The binder covers a helix, the partly hydrophobic loop that follows it, and a nearby acidic loop on a SLAP domain-containing protein from Alkalibacillus.

Target sequence: MQRLMFEPKWDKTIADQDRKWIKAQFNQLIFADDSSIQFTILKHAYNHRNHLLVTVLIHNLSDQPVRLDSTIIDWANQATGTFTVPIDIQAKHSMPWTFIFTDYKTPIDEDDELVIRGWCKKS

Starting antibody Fv: VH: EVQLVESGGGLVQPGGSLRLSCAASGYNISKNLTNWVRQAPGKGLEWVGWIFPFRDITTYAADFKRRFTFSLDTSKSTAYLQMNSLRAEDTAVYYCAKNLKRQGVIHLVMDVWGQGTLVTVSS VL: DIQLTQSPSSLSASVGDRVTITCSASQDITYQLNWYQQKPGKAPKVLIYFTDELYSGVPSRFSGSGSGTDFTLTISSLQPEDFATYYCQQHYKYPLTFGQGTKVEIK

This is the structural model for those sequences.
């Protein structure tokens, strides 16, 4: 059974309303098991430097913990970046995370998929 | 093109049985939910239940558990609704519907519906 | 079971009007509410899911809002093709349930 987890700093600092919203986002999902890492895009925003912030659920649908280390993530035809998530995502757990893209095309289409295009180091 | 087509509706006497079919095309029916929803003439929508063949799970609204059975033939991409011990109040248009699937994950919203098939239960 | 009560049950409005339909849940359903449109003789079509997520291809004049027990569908400028019945539907708890519907008629 897939479970929701929070990175420790997120867990300490997240507002109660945002936690409730993320839990509801997770609870509406049913996983068609592809035994892989999947993403659900929750929202996007821009910071004061015009960087694109994409908040996702990272779904580890596998039976092993996964660490995203120097992982190339592509938002189809719009943005590409290399990211390291600082903790393991436990087997059968989903975790919210924000990726920050410094180069991207506009307008943003959230219907496009977010995919891993390069190496993902399994722990 | 994603499409669902219901068939098998017709006139049946009280106490009778009828099997409805839902032929799916343009997606993998085995890796999504297939819902059944009915609408009595001039009335609102009523969820009957869904089947998820990938997990061998069925979920029914309580009123239908005893008389209705879902099944699926993945080789024919077709879901079935077996209705037994039919009553006059079962008279309705019966729809099948699939859920929205984004990036390998199923959302709890019915995004594509068939045209419906009419079941009339009358002596 | 979670009951959804829509208001109003019916309304008449002119092309260009702002139309607001409400859906009240019998218990807290967080954000787990969808909106569907149904035209006579046709299957329902999804407009909005998860309170405020606009389904692909749905005109931007449709929007949703709310949380908890009270939800709203808004049509910012009513068009002739918006004549239909609108249903809210919750997915917080099984069985999935629909509101009784709101019929929108063009004057």
């Amino acid at each position: 059974m897939q479970r929701l987890m929070f990175e420790p700093k997120w867990d300490k600092t997240i507002a109660d309303q945002d936690r409730k919203w993320i839990k509801a986002q997770f609870n509406q999902l049913i996983f068609a098991d592809d035994s892989s890492i999947q993403f659900t895009i929750l929202k996007h925003a821009y910071n004061h430097r015009n960087h694109l912030l994409v908040t996702v659920l990272i779904h580890n649908l596998s039976d092993q913990p996964v660490r995203l280390d120097s992982t190339i993530i592509d938002w189809a035809n719009q943005a590409t970046g290399t990211f390291t998530v600082p903790i393991d995502i436990q087997a059968k757990h989903s975790m919210p995370w924000t990726f920050i893209f410094t180069d991207y095309k506009t307008p943003i289409d959230e219907d496009d998929e977010l995919v891993i295009r390069g190496w993902c180091k399994k722990s | 093109e994603v499409q669902l087509v219901e068939s098998g509706g017709g006139l049946v006497q009280p106490g009778g049985s009828l099997r409805l079919s839902c032929a799916a095309s343009g997606y993998n029916i085995s890796k999504n939910l297939t819902n059944w929803v009915r609408q009595a003439p001039g009335k609102g929508l009523e969820w009957v239940g869904w089947i998820f063949p990938f997990r061998d799970i069925t979920t029914y609204a309580a009123d239908f558990k005893r008389r209705f059975t879902f099944s699926l033939d993945t080789s024919k991409s077709t879901a079935y609704l077996q209705m037994n011990s039919l009553r006059a109040e079962d008279t309705a248009v019966y729809y099948c519907a699939k859920n929205l699937k984004r990036q390998g994950v199923i959302h709890l919203v019915m995004d594509v519906w068939g045209q419906g098939t009419l079941v009339t239960v009358s002596s | 079971d979670i009951q959804l009560t829509q208001s109003p049950s019916s309304l008449s409005a002119s092309v260009g009007d702002r139309v607001t339909i409400t859906c009240s849940a019998s218990q807290d359903i967080t954000y787990q509410l969808n909106w569907y449109q149904q035209k006579p003789g046709k299957a329902p079509k999804v407009l909005i899911y998860f309170t405020d997520e606009l389904y692909s291809g749905v005109p931007s004049r449709f929007s949703g809002s709310g949380s908890g027990t009270d939800f709203t569908l808004t049509i910012s400028s009513l068009q002739p093709e918006d004549f239909a019945t609108y249903y809210c539907q919750q997915h917080y708890k099984y069985p999935l349930t629909f509101g009784q519907g709101t019929k929108v008629e063009i004057k």

Residues are numbered sequentially along each chain, not by an antibody scheme. Initially, the light chain meets the target helix from Lys20 to Gln28, while the heavy chain covers target Gln28 to Ala32 and reaches Asp111 and Glu113. Nothing here is measured; every structure and outcome is a computed prediction. Each step modifies the best design so far, called the reference.

Step 1. How does the light-chain Phe50 to Tyr variant bind compared with the reference?

Prediction: Much more weakly. The CDR-L2 phenylalanine lies against target Trp21, Ala24, Gln25 and Gln28, whereas the variant cannot be placed reliably. The added hydroxyl may be costly to bury against this helix.

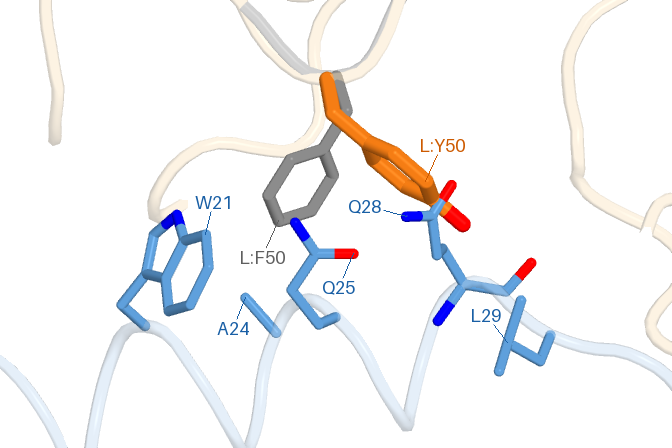
Light-chain Phe50 (gray) to Tyr (orange), overlaid on the earlier pose, with target Trp21, Ala24, Gln25 and Gln28 in blue. Each close-up shows one of several predicted models, with close polar atoms joined by dashes; some don't hold up in repeat predictions, and the text doesn't count them.

Step 2. Is the binder worse after light-chain Glu53 to Trp?

Prediction: Yes, far worse. The glutamate only grazes target Gln25 and Leu42, and tryptophan leaves the binding mode uncertain. Such slight contacts do not explain the loss.

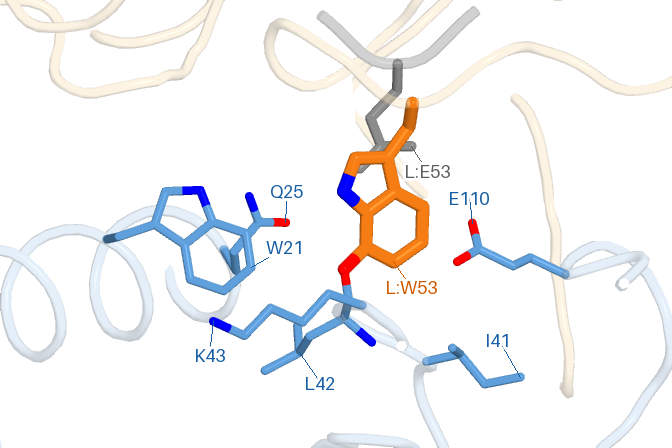
Light-chain Glu53 to Trp, with target Trp21, Gln25 and Leu42.

Step 3. What follows for binding from heavy-chain Phe52 to Gly with light-chain Phe50 to Ile?

Prediction: Decline, and a large one. The heavy-chain ring covers target Ile30 and Ala32, and the light-chain ring covers the helix. No dependable complex emerges without them, plausibly because two packing surfaces shrink at once.

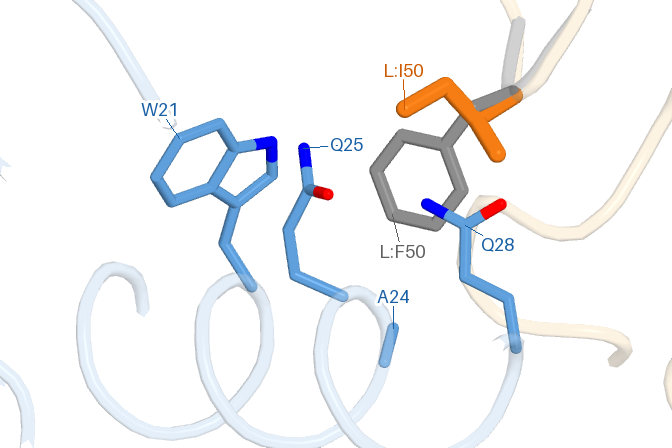
Light-chain Phe50 to Ile, overlaid on the earlier pose, with target Trp21, Ala24 and Gln28.

Step 4. Would you call heavy-chain Arg55 to His with light-chain Thr30 to Arg a gain or a loss?

Prediction: Seemingly a large loss. Heavy-chain Arg55 skims target Phe31, and light-chain Thr30 rests on target Lys20. The variant's placement is uncertain. Arginine beside that lysine could be repelled, but neither substitution is tested alone.

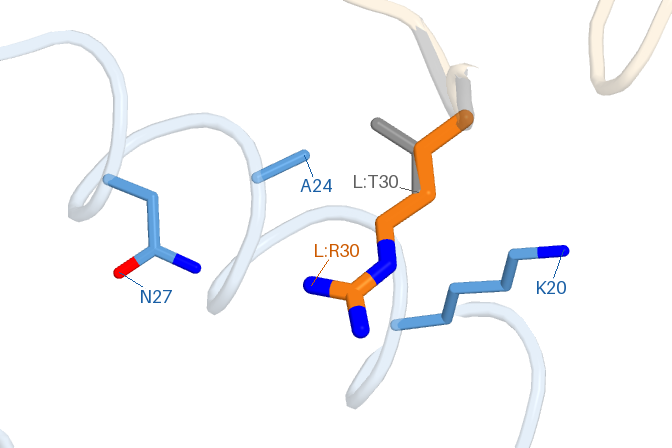
Light-chain Thr30 to Arg, overlaid on the earlier pose, with target Lys20, Ala24 and Asn27.

Step 5. How does the heavy-chain Leu108 to Phe variant bind compared with the reference?

Prediction: Much more tightly, and it becomes the reference. Both CDR-H3 residues make a backbone-to-backbone hydrogen bond with target Gln28 and pack against Gln28 and Ile30. Since the partners are unchanged, the broader, flat ring probably fills the same space better.

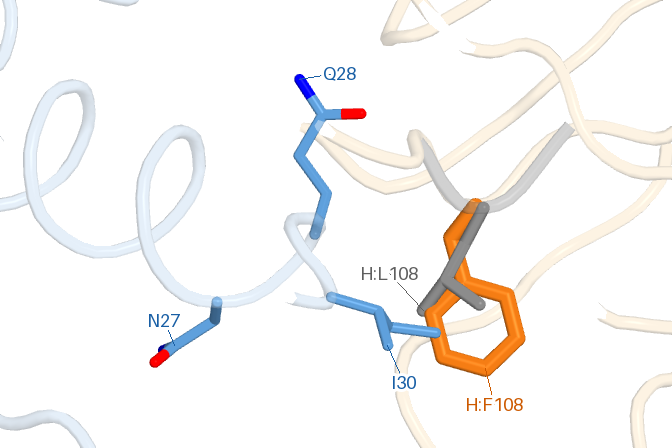
Heavy-chain Leu108 to Phe, with target Asn27, Gln28 and Ile30.

Step 6. Is the binder worse after heavy-chain Arg55 to Tyr?

Prediction: Yes, much worse. Either residue hydrogen-bonds to the backbone of target Phe31, so the contacts leave this unexplained. Losing a positive charge near the target's acidic Asp33 and Asp34 may matter.

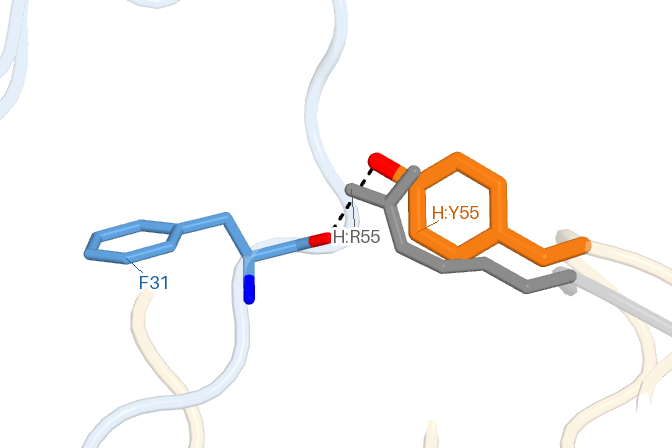
Heavy-chain Arg55 to Tyr, with target Phe31.

Step 7. What follows for binding from heavy-chain His107 to Arg with light-chain Gln32 to Pro?

Prediction: Improvement, and both substitutions join the reference. The histidine touches target Leu29, while the longer arginine also reaches Gln28. The light-chain glutamine only brushes the helix, and proline makes no lasting contact.

Elsewhere, heavy-chain Gln103 gains a hydrogen bond to the backbone of target Asp111, and light-chain Glu53 no longer sits near the like charge of target Glu110, although light-chain Phe50 loses target Trp21. The added contacts and reduced repulsion may help, but neither substitution can be credited alone.

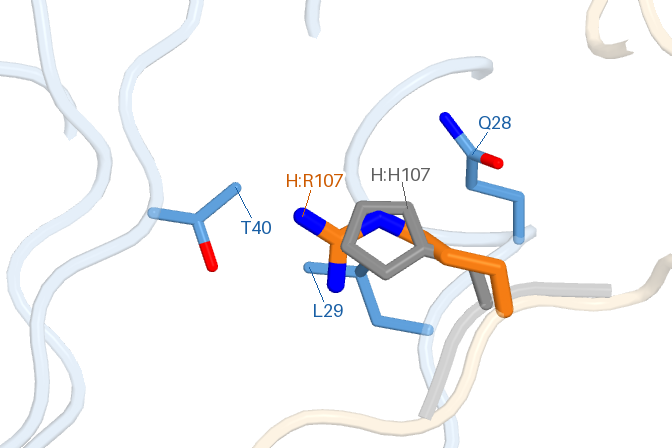
Heavy-chain His107 to Arg, with target Gln28, Leu29 and Thr40.

Step 8. Would you call heavy-chain Gln103 to Thr with heavy-chain Phe108 to Glu a gain or a loss?

Prediction: Seemingly a severe loss. The glutamine hydrogen-bonds to the backbone of target Glu110, Asp111 and Asp112, and the phenylalanine covers target Gln28 and Ile30. The variant finds no convincing position. Threonine may be too short, and glutamate may bring charge against a hydrophobic surface.

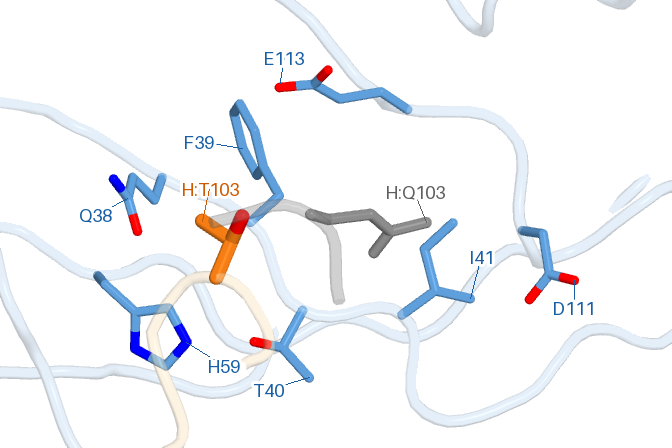
Heavy-chain Gln103 to Thr, overlaid on the earlier pose, with target Thr40, Asp111 and Glu113.

Step 9. How does a variant with heavy-chain Phe108 to Trp and light-chain Tyr31 to Leu bind compared with the reference?

Prediction: Far more weakly. The phenylalanine sits on target Gln28 and Ile30, and the tyrosine on target Trp21 and Ala24. Replacing both leaves no reliable pose. Tryptophan could be too bulky, or leucine a poor substitute for an aromatic ring.

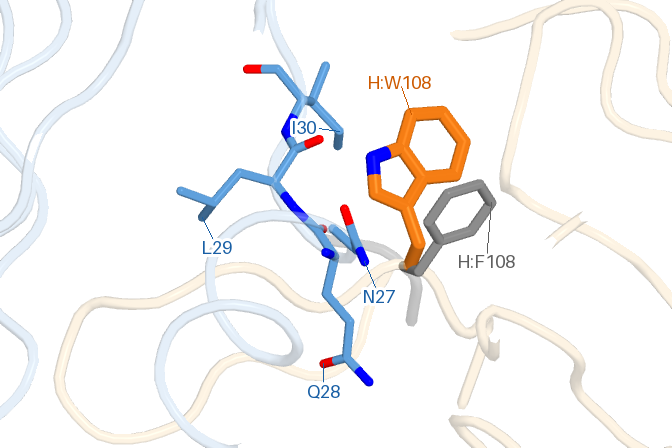
Heavy-chain Phe108 to Trp, with target Gln28, Leu29 and Ile30.

Step 10. Is the binder worse after heavy-chain Lys101 to Ile with light-chain Tyr31 to Leu?

Prediction: Yes, far worse. The lysine scarcely reaches target Ala32, and isoleucine has no steady partner. Leucine keeps the tyrosine's contacts with target Trp21 and Ala24. However, heavy-chain Phe108 loses its backbone bond to target Gln28, and heavy-chain Gln103 trades its bond to target Asp111 for one to Ile41. This suggests a shifted CDR-H3, which either substitution might cause.

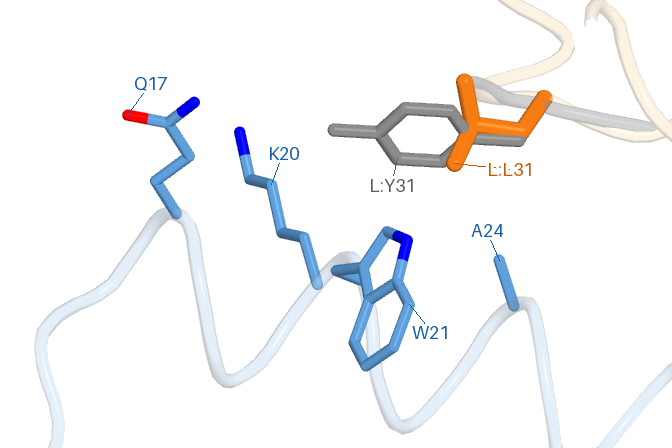
Light-chain Tyr31 to Leu, with target Lys20, Trp21 and Ala24.

Step 11. What follows for binding from heavy-chain Leu33 to Arg?

Prediction: Decline, a steep one. The CDR-H1 leucine nestles against target Ile30, and with arginine the complex is poorly defined. A long, charged side chain probably suits this nonpolar spot badly.

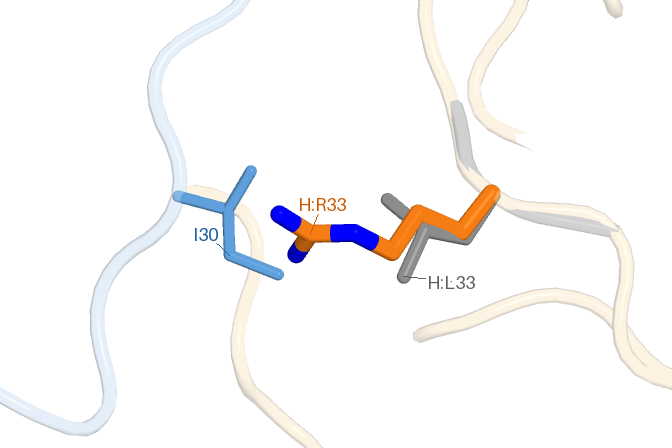
Heavy-chain Leu33 to Arg, overlaid on the earlier pose, with target Ile30.

Step 12. Would you call heavy-chain Gln103 to Ile a gain or a loss?

Prediction: Seemingly a loss. Isoleucine still leans on target Glu113 and bonds to it through its own backbone, but its side chain cannot replace glutamine's hydrogen bonds to the target backbone at Glu110, Asp111 and Asp112. New contacts elsewhere, with target Ala32 and Gln25, apparently do not compensate.

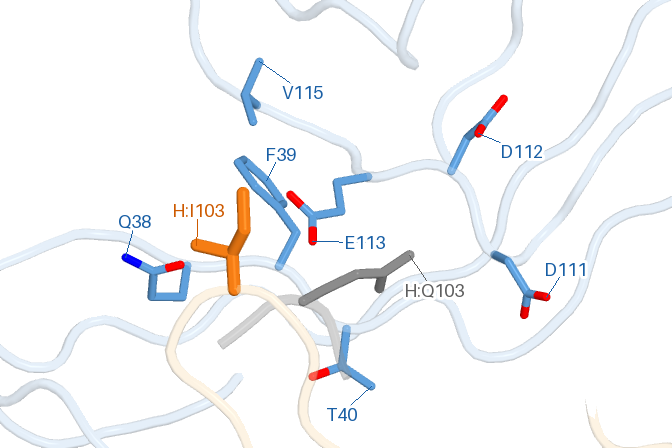
Heavy-chain Gln103 to Ile, with target Asp111, Asp112 and Glu113.

Step 13. How does the light-chain Asp28 to Ala variant bind compared with the reference?

Prediction: Much more weakly. The CDR-L1 aspartate forms a salt bridge with target Lys20, which alanine cannot do. The pose becomes uncertain, suggesting that this charge pair helps anchor the light chain.

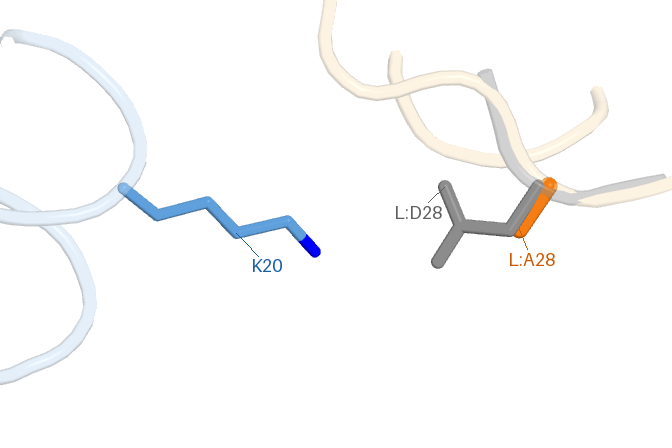
Light-chain Asp28 to Ala, overlaid on the earlier pose, with target Lys20.

Step 14. Is the binder worse after heavy-chain Phe52 to Tyr with light-chain Tyr49 to Phe?

Prediction: Yes, much worse. The new CDR-H2 tyrosine keeps target Ile30 and bonds to the Phe31 backbone, but gives up Ala32. Nearby, heavy-chain Phe54 loses target Asp33 and Asp34. The light-chain framework position loses only a faint contact with target Gln28. Disturbed packing may outweigh the new bond, though the two substitutions are not separated.

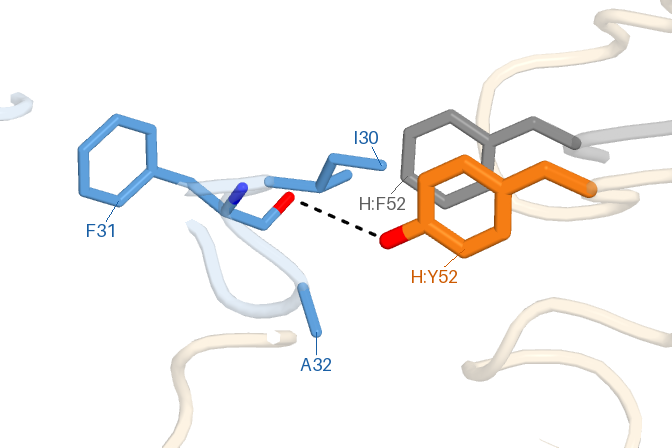
Heavy-chain Phe52 to Tyr, with target Ile30, Phe31 and Ala32.

Step 15. What follows for binding from heavy-chain Ile106 to Tyr?

Prediction: Decline, by a wide margin. Tyrosine retains the backbone bond and packing with target Ile30 and adds Ala32. Yet heavy-chain Phe54 leaves target Asp33 and Asp34, and heavy-chain Arg55 loses the salt bridge it makes with Asp34 in the reference. The larger ring may push CDR-H2 and the target loop apart.

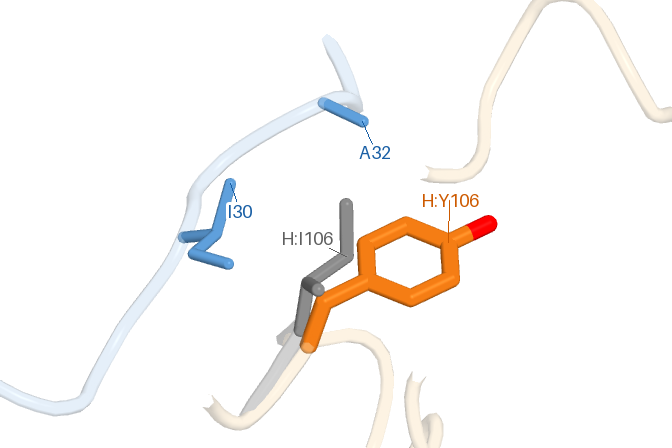
Heavy-chain Ile106 to Tyr, with target Ile30 and Ala32.

The best design carries heavy-chain Leu108 to Phe, heavy-chain His107 to Arg and light-chain Gln32 to Pro. It is predicted to bind far better than the start, with a confidently modelled interface.

Final sequence: VH: EVQLVESGGGLVQPGGSLRLSCAASGYNISKNLTNWVRQAPGKGLEWVGWIFPFRDITTYAADFKRRFTFSLDTSKSTAYLQMNSLRAEDTAVYYCAKNLKRQGVIRFVMDVWGQGTLVTVSS VL: DIQLTQSPSSLSASVGDRVTITCSASQDITYPLNWYQQKPGKAPKVLIYFTDELYSGVPSRFSGSGSGTDFTLTISSLQPEDFATYYCQQHYKYPLTFGQGTKVEIK

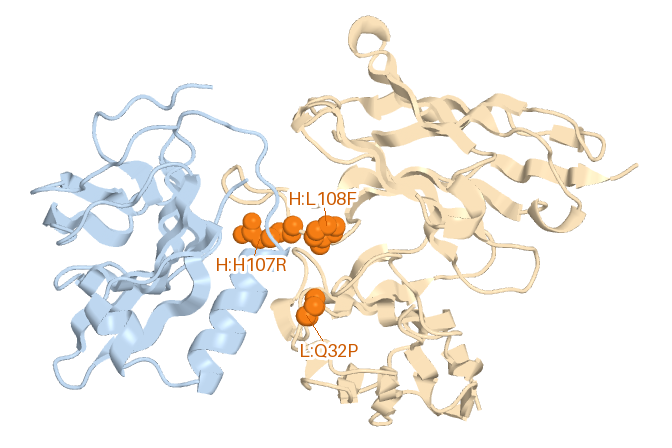
The final complex, with the target pale blue, the binder pale orange and the substituted side chains as orange spheres.

The predictions favor a closely fitted hydrophobic cluster around target Ile30, made of heavy-chain Leu33, Phe52, Ile106 and Phe108, with the last two also pairing with the target backbone. Around it, they favor hydrogen-bond donors and positive charge: heavy-chain Gln103 for the acidic loop's backbone, and heavy-chain Arg55 and Arg102 for target Asp34 and Asp111. Along the helix, they favor aromatic light-chain Tyr31 and Phe50, and acidic light-chain Asp28 opposite target Lys20. Heavy-chain Arg107 and light-chain Pro32 are supported as a pair.

They disfavor charge in the hydrophobic cluster, a hydroxyl on light-chain Phe50, a nonpolar replacement for heavy-chain Gln103, and added bulk that gains a local contact at the expense of neighbouring ones.